Scientist: The binder covers a surface of a putative bacterial restriction endonuclease domain-containing protein, made up of the target's N-terminal stretch and a neighbouring helix and loop.

The target is MEAVQTYRWTREAFEKLAEVGLVDPDARLELIDGEILQKMSPQSSRHAAAIRRIEETLRRFFPLDRYDVRVQLPLALGPYSEPEPDVAVVEGTIDDYVEAHPSTAVLVVEVADASLQFDRTRKAALYARAGIPDYWIVNLLDGVLEVYRRPENDTYQQRMVLAPHEQIAPLAQPGASLEVARLFPESRA

The starting design, a 64-residue minibinder, is MDIEERVSDDGNIVTLIFPEENLDDALEIAAEHKRRRASQKTTLSLYYIIRDGKTKLALTLRFR

In silico complex, binder last:
């Protein structure tokens, strides 16, 4: 028996695999372009604190009657991908997603330390291909916010790098004003 | 039913061979094999193969 190539996992098959108990229930898995990848665990305390700060900040900008601010929960991004971004803001309420994961988001945020290169390459290409209009990398290594906008095919046509004293607003809430320093645990000195 | 099952001589490798449309059924069968061996570590692979001139899937469970 001769193998020709590995199976490119569909999202449907990936979900079935989990449903029938063929994966460790404690494994933190993502499906990225047909590859099943395991997230590193456990998270560092700085990574977790950054997620908490982002969640708090975005819940102030995105009211619960119109948006669901999701933390480390799946997005169903096409037939071959189901990432678990650190934070995602989706339109609708919690109850809109009881039967299926969201298939898009108005904002996706990844908190990056060891994962920085993956977040800038594989994840950025995935989110751009999915048409995610606003993608943020909270770069814990360099202490900056990277903002990616205007997705076209596999790339974002606009990239900004913001220092802690600079301001930004989510595309979906242009009247908001966020000081980048607020997202970083160390920058509050 | 189009799911062929093969078990290695030592019983620690189970391979299911099937047309792609039977993937859901094959995953259910594989899950049953895993449940019977709940204390063993399990690794899983899924490959396209050529069998009798046709493309099929081979799902392999390895128990340790």
């Amino acid at each position: 028996m001769e193998a020709v190539q590995t199976y490119r996992w569909t999202r449907e098959a990936f979900e079935k695999l989990a449903e029938v108990g063929l994966v460790d229930p404690d494994a933190r898995l993502e499906l990225i372009d047909g590859e099943i990848l395991q997230k590193m665990s456990p998270q560092s305390s700085r990574h977790a604190a950054a997620i908490r700060r982002i969640e708090e900040t975005l819940r102030r900008f995105f009211p619960l009657d119109r948006y669901d601010v999701r933390v480390q929960l799946p997005l169903a991004l096409g037939p071959y991908s189901e990432p678990e971004p650190d934070v995602a803001v989706v339109e609708g309420t919690i109850d809109d997603y009881v039967e299926a994961h969201p298939s898009t988001a108005v904002l996706v945020v990844e908190v990056a330390d060891a994962s920085l290169q993956f977040d800038r390459t594989r994840k950025a290409a995935l989110y751009a291909r999915a048409g995610i209009p606003d993608y943020w990398i909270v770069n814990l290594l360099d202490g900056v916010l990277e903002v990616y906008r205007r997705p076209e095919n596999d790339t974002y046509q606009q990239r900004m790098v913001l220092a802690p004293h600079e301001q930004i607003a989510p595309l979906a809430q242009p009247g908001a004003s966020l000081e980048v320093a607020r997202l970083f645990p160390e920058s509050r000195a | 039913m189009d799911i062929e099952e093969r078990v290695s001589d030592d019983g620690n490798i189970v391979t299911l061979i099937f047309p792609e449309e039977n993937l859901d059924d094959a995953l259910e069968i594989a899950a049953e094999h895993k449940r019977r061996r709940a204390s063993q570590k399990t690794t899983l692979s899924l490959y396209y193969i050529i069998r009798d001139g046709k493309t099929k899937l081979a799902l392999t469970l390895r128990f340790r």

Colleague: Its third strand runs along the target's N-terminal stretch, and its helix lies against target K16, V20 and L22. All structures and binding outcomes here are computed, with no experimental measurement behind them.

Scientist: Binder L23, in the helix, rests against target Y7. Tell me whether L23W affects predicted binding.

Colleague: It seems to: predicted binding weakens greatly. The tryptophan meets target W9 and A13 instead, and binder D24 and E28 lose contact with target K16. The large ring probably displaces the helix.

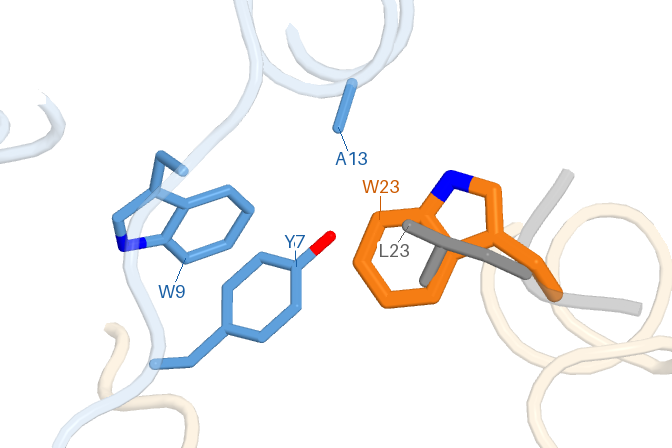
L23W near target Y7, W9 and A13, with the old side chain gray, the new one orange and target residues blue. Dashes in these pictures mark polar contacts in a single prediction; the text goes by what most predictions agree on, which may be fewer bonds.

Scientist: Binder loop residue E20 grazes target Y7, helix residue L27 contacts target K16 and L22, and L57, in the fourth strand, meets Y7. Assess whether E20Q, L27N and L57M together are expected to gain or lose affinity.

Colleague: They are predicted to lose a great deal, and the binder cannot be placed reliably. Polar asparagine may suit this greasy patch poorly, but the three substitutions aren't separated.

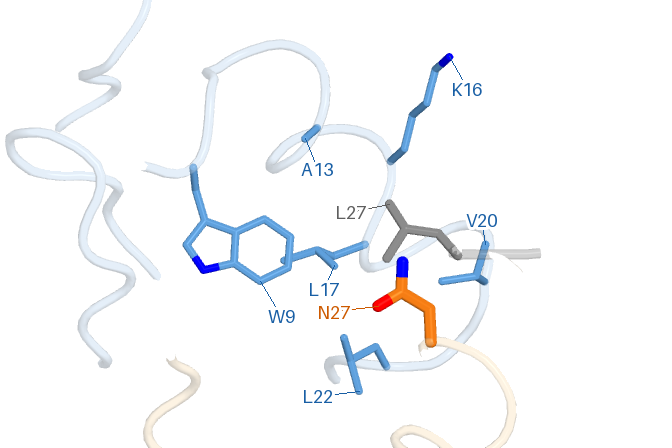
L27N near target K16, L17 and L22.

Scientist: Binder A31, in the helix, sits against target V20 and L22. Is the A31G variant predicted to bind weaker than the running best, or stronger?

Colleague: Stronger, by the prediction, so it is carried forward. Glycine only brushes those residues, while binder R35 gains a hydrogen bond to the backbone of target V20 and K34 loses its bond to target G21. Removing the methyl may let the helix settle differently.

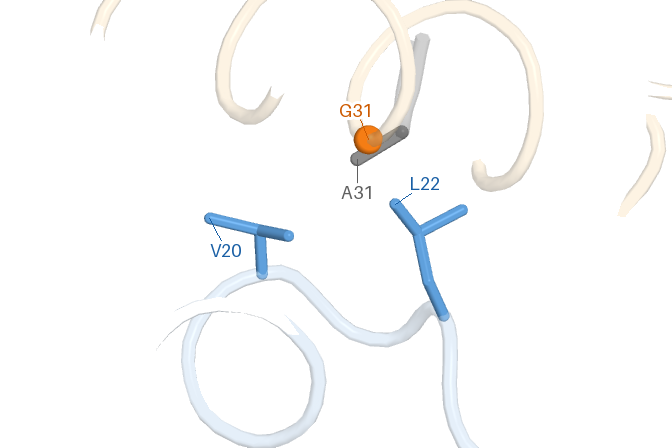
A31G beside target V20 and L22.

Scientist: Take G31I at that site, with Y47N and I50L in the third strand. Binder Y47 contacts target T6, and I50 skims target E2. Is modelled binding affected?

Colleague: Predicted binding falls sharply. Isoleucine presses against target V20 and L22, but binder L27 and E28 lose target K16. N47 and L50 make only faint contacts. Bulk at 31 may push the helix away, though the strand substitutions could contribute.

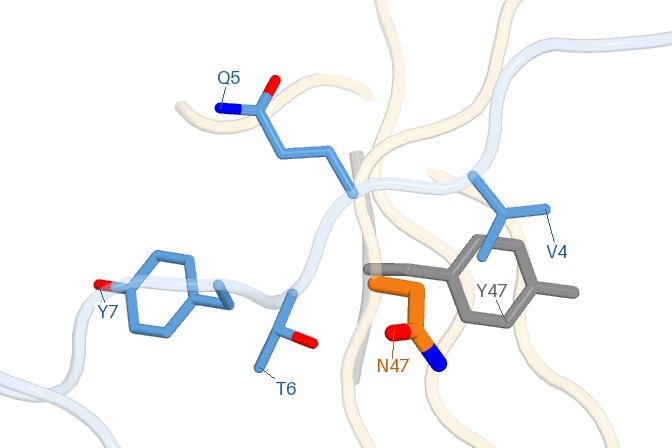
Y47N along target V4, Q5, T6 and Y7.

Scientist: Binder L46 pairs its backbone with target Y7 and touches Y7 and W9. L61, in the fourth strand, meets target L22, and E20 grazes Y7. Do E20K, L46E and L61M raise or lower the computed affinity?

Colleague: A large loss is expected, and the model finds no dependable arrangement. Burying glutamate against aromatic rings is a plausible cause, though untested alone.

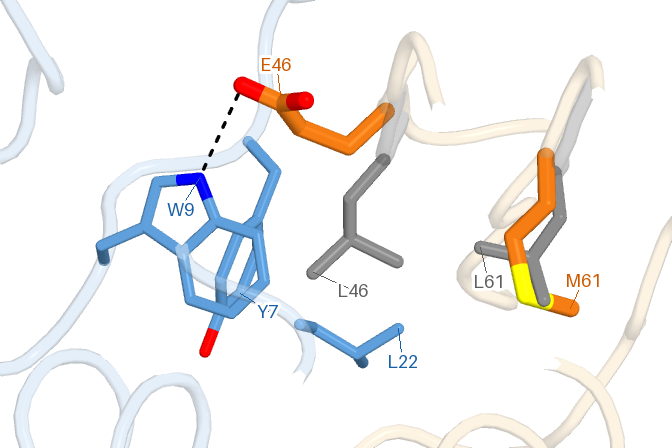
L46E and L61M with target Y7, W9 and L22.

Scientist: Binder helix residue A30 touches target L22, and Y47 touches target T6. Would predicted binding be weaker or stronger with A30G and Y47H?

Colleague: Probably neither, so the running best stands. Glycine nearly lets go of L22, while histidine keeps T6 and adds target A3. Small effects may cancel.

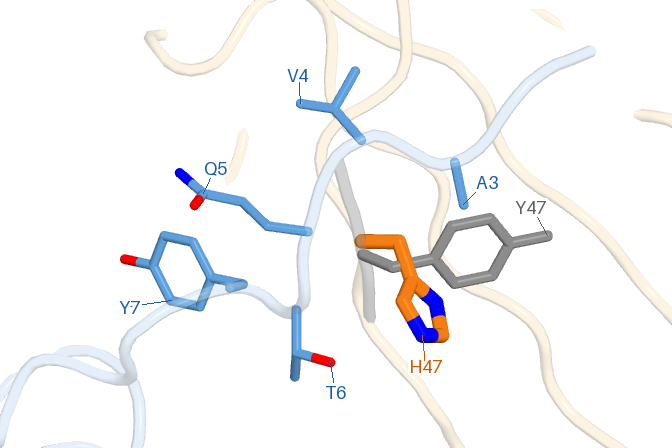
Y47H along target A3 to Y7.

Scientist: Binder L27 now leans on target K16, and I50 skims target E2. Tell me what L27W with I50M does.

Colleague: It seems to weaken predicted binding severely, leaving no trustworthy model of the complex. With the earlier asparagine, this suggests 27 needs a medium-sized hydrophobic side chain, although neither substitution came alone.

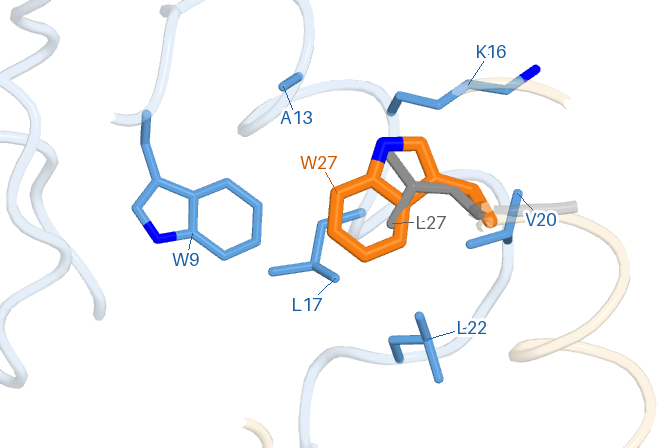
L27W near target W9, K16, L17 and L22.

Scientist: Back at binder L23, against target Y7, is L23M expected to gain or lose affinity?

Colleague: It is predicted to lose affinity, though less than with tryptophan. Methionine still reaches Y7, so the contacts don't explain the loss. Leucine's compact, branched shape may fit better than either replacement.

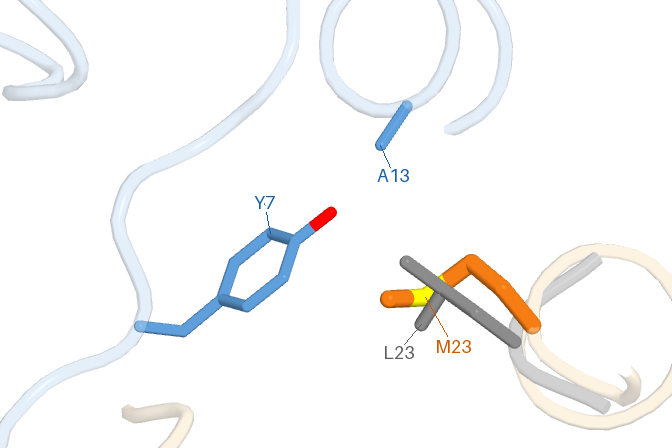
L23M beside target Y7 and A13.

Scientist: In the binder helix, D24 lies near the like-charged target E12. Binder E28 touches target V20 and forms a salt bridge with target K16. Is D24E with E28Y predicted to bind weaker or stronger?

Colleague: Weaker, the model suggests. E24 reaches K16 but remains close to E12, while tyrosine gives up the salt bridge and only grazes V20. Losing the charge pair while keeping the repulsion may account for it.

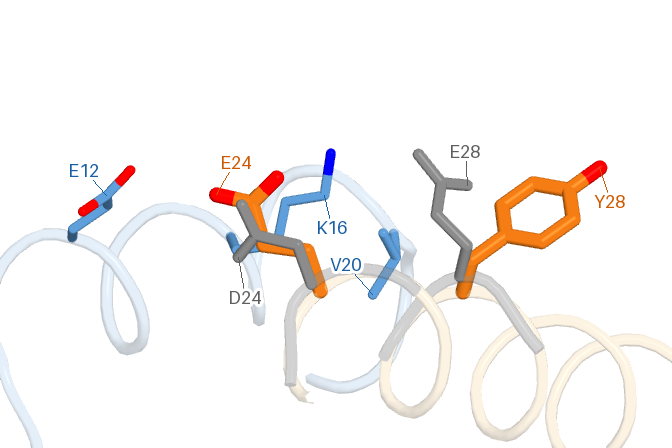
D24E and E28Y with target E12, K16 and V20.

Scientist: Binder helix residue R36 has no lasting target contact, L46 lies against target Y7 and W9, and Y47 against target T6. Do R36A, L46A and Y47H affect computed binding?

Colleague: They seem to: predicted binding improves, and all three join the running best. A46 keeps both aromatic contacts and the backbone bond to Y7, H47 spans target A3, Q5 and T6, and A36 stays out of contact. Binder L44 shifts from target L22 to L17. A smaller residue at 46 may ease strand pairing, but no substitution is isolated.

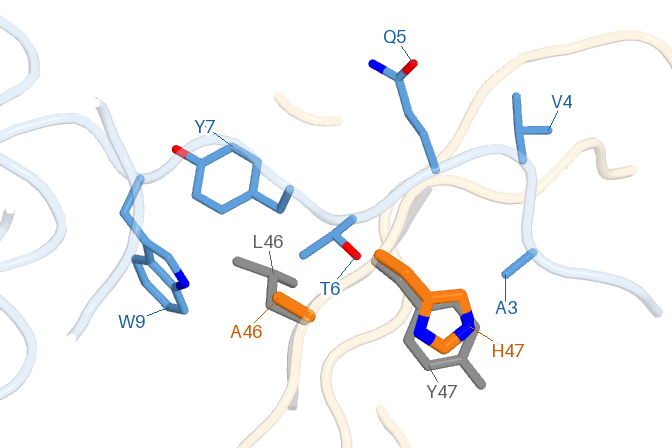
L46A and Y47H along target A3 to Y7 and W9.

Scientist: Binder I49, in the third strand, touches target M1. Assess I49V for a gain or loss in predicted affinity.

Colleague: Likely neither; affinity is expected to hold, and I49 stays. Valine also suits a strand and still touches M1, so the extra carbon appears dispensable.

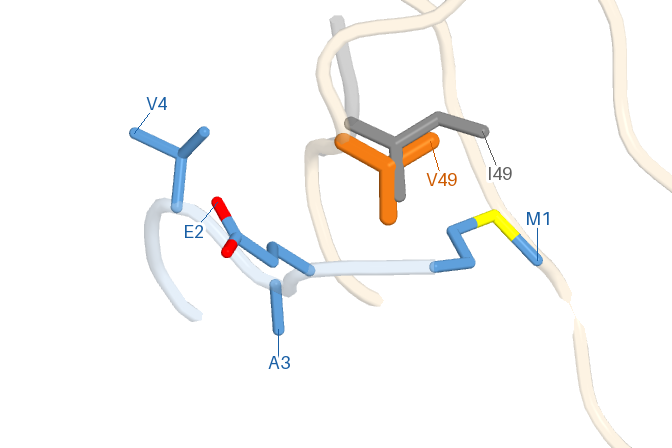
I49V beside target M1 to V4.

Scientist: Binder L23 contacts target Y7, G31 brushes target V20 and L22, and R35 bonds to the V20 backbone. Is a variant with L23W, G31V and R35L expected to bind weaker or stronger?

Colleague: Much weaker, by the prediction. Tryptophan touches target Y7 and W9, and valine meets V20 and L22, but leucine cannot make arginine's hydrogen bond, and binder E28 loses its salt bridge. Added bulk probably shifts the helix. L23W fared badly alone, so the others' share is uncertain.

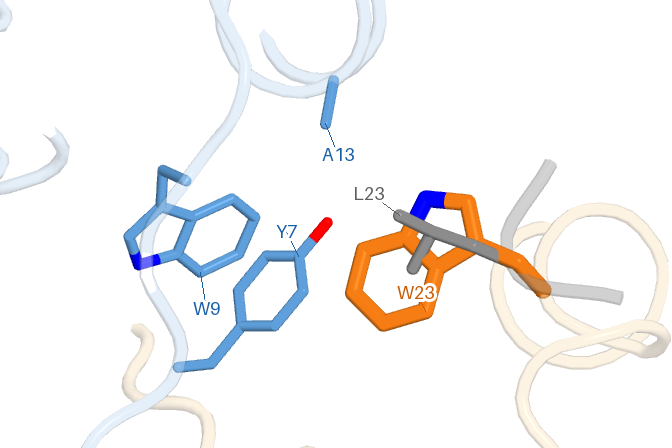
L23W with target Y7, W9 and A13.

Scientist: Binder A30 touches target L22. Binder Y48 pairs its backbone with target V4 and Q5 and lies against Q5 and Y7. Does A30S with Y48L change modelled binding?

Colleague: It appears to: predicted binding weakens. Serine still meets L22 and leucine keeps the backbone bonds, but position 48 loses Y7. The missing ring may matter, as may a polar serine beside target L22.

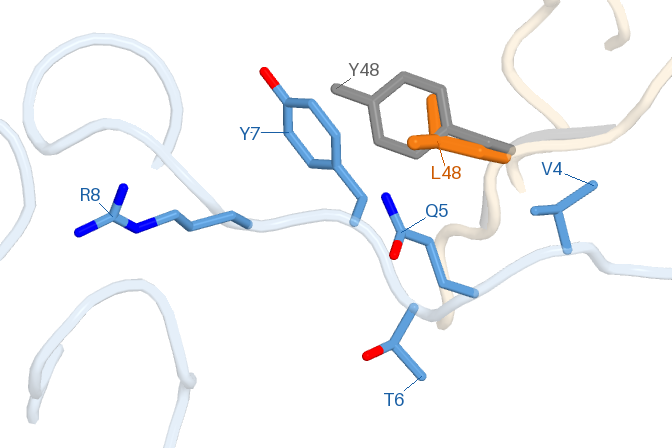
Y48L along target V4 to R8.

Scientist: Binder R51, in the third strand, just reaches target M1. Is R51A expected to gain or lose affinity?

Colleague: Likely neither, and it isn't kept. Alanine makes no lasting contact, while binder A58 picks up M1. The arginine probably contributes little.

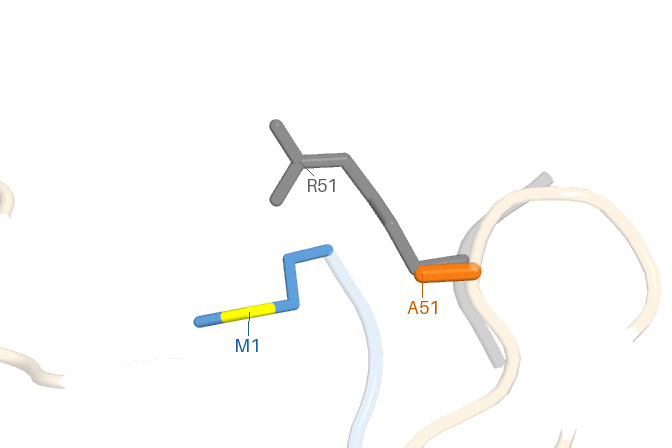
R51A near target M1.

Scientist: Binder E28 contacts target K16 and V20, I50 now touches target V4, and R51 skims target M1. Would E28V, I50R and R51Y make predicted binding weaker or stronger?

Colleague: Probably roughly equal, so the running best stands. Valine loses the salt bridge, but R50 keeps V4 and adds a backbone bond to target E2, and Y51 settles against M1. Gains along the strand may offset the loss on the helix.

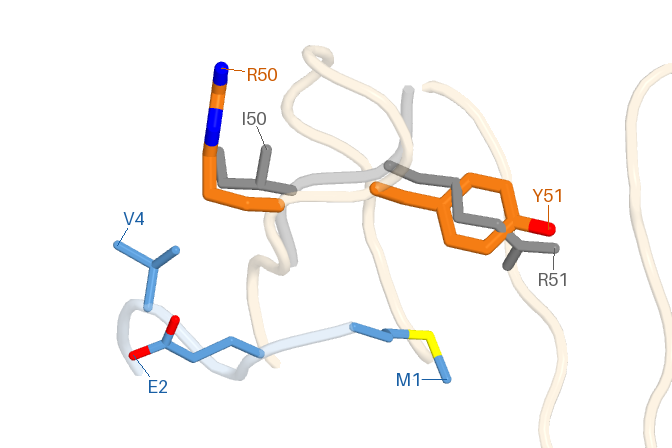
I50R and R51Y with target M1, E2 and V4.

Scientist: In the third strand, binder T42 has no lasting target contact, and L44 touches target W9 and L17. Tell me whether T42V with L44F affects predicted binding.

Colleague: It seems to: modelled binding improves, and both are kept. Valine reaches target L22, while phenylalanine spans target W9, L17, L22 and I36. Binder L27 also gains L17. The pair probably fills this hydrophobic patch more completely, though their shares are unknown.

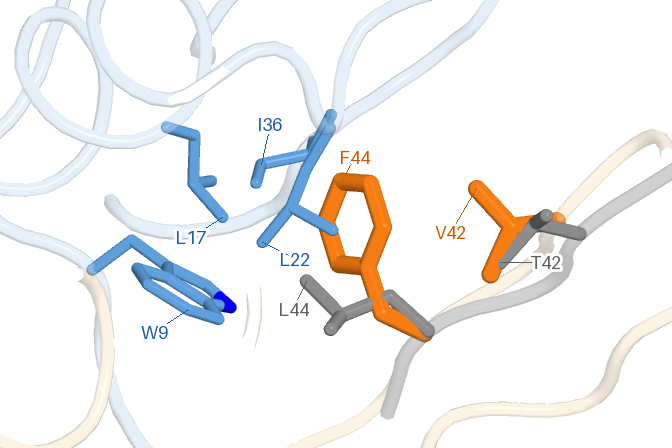
L44F and T42V with target W9, L17, L22 and I36.

Scientist: Which design comes out best overall?

Colleague: That one, carrying A31G, R36A, T42V, L44F, L46A and Y47H. It is predicted to bind far better than the start, with a confidently modelled interface.

Its sequence is MDIEERVSDDGNIVTLIFPEENLDDALEIAGEHKRARASQKVTFSAHYIIRDGKTKLALTLRFR

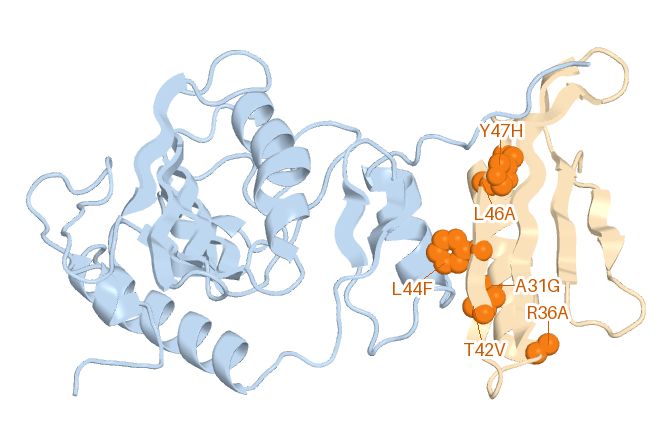
The final complex, with the target pale blue, the binder pale orange and side chains that differ from the start as orange spheres.

Scientist: What does this target want from a binder?

Colleague: The predictions favor a strand paired through binder 46 and 48 with the backbone of target Y7 and Q5. Alanine suffices at 46, histidine suits 47, and tyrosine at 48 joins binder L23 and L57 around target Y7. Binder V42 and F44 supply hydrophobic cover for target W9, L17, L22 and I36.

On the binder helix, they favor leucine at 23 and 27, glycine at 31, and arginine at 35 bonding to the target V20 backbone. Binder E28 pairs with target K16, though its loss may be compensable, and binder K41 pairs with target D24. Binder 49 and 51 tolerate the smaller residues tried.

The clearest thing to avoid is tryptophan or methionine at binder 23. Bulk at 31, asparagine or tryptophan at 27, glutamate at 46 and leucine at 48 also look unfavorable, though that evidence comes only from combined substitutions.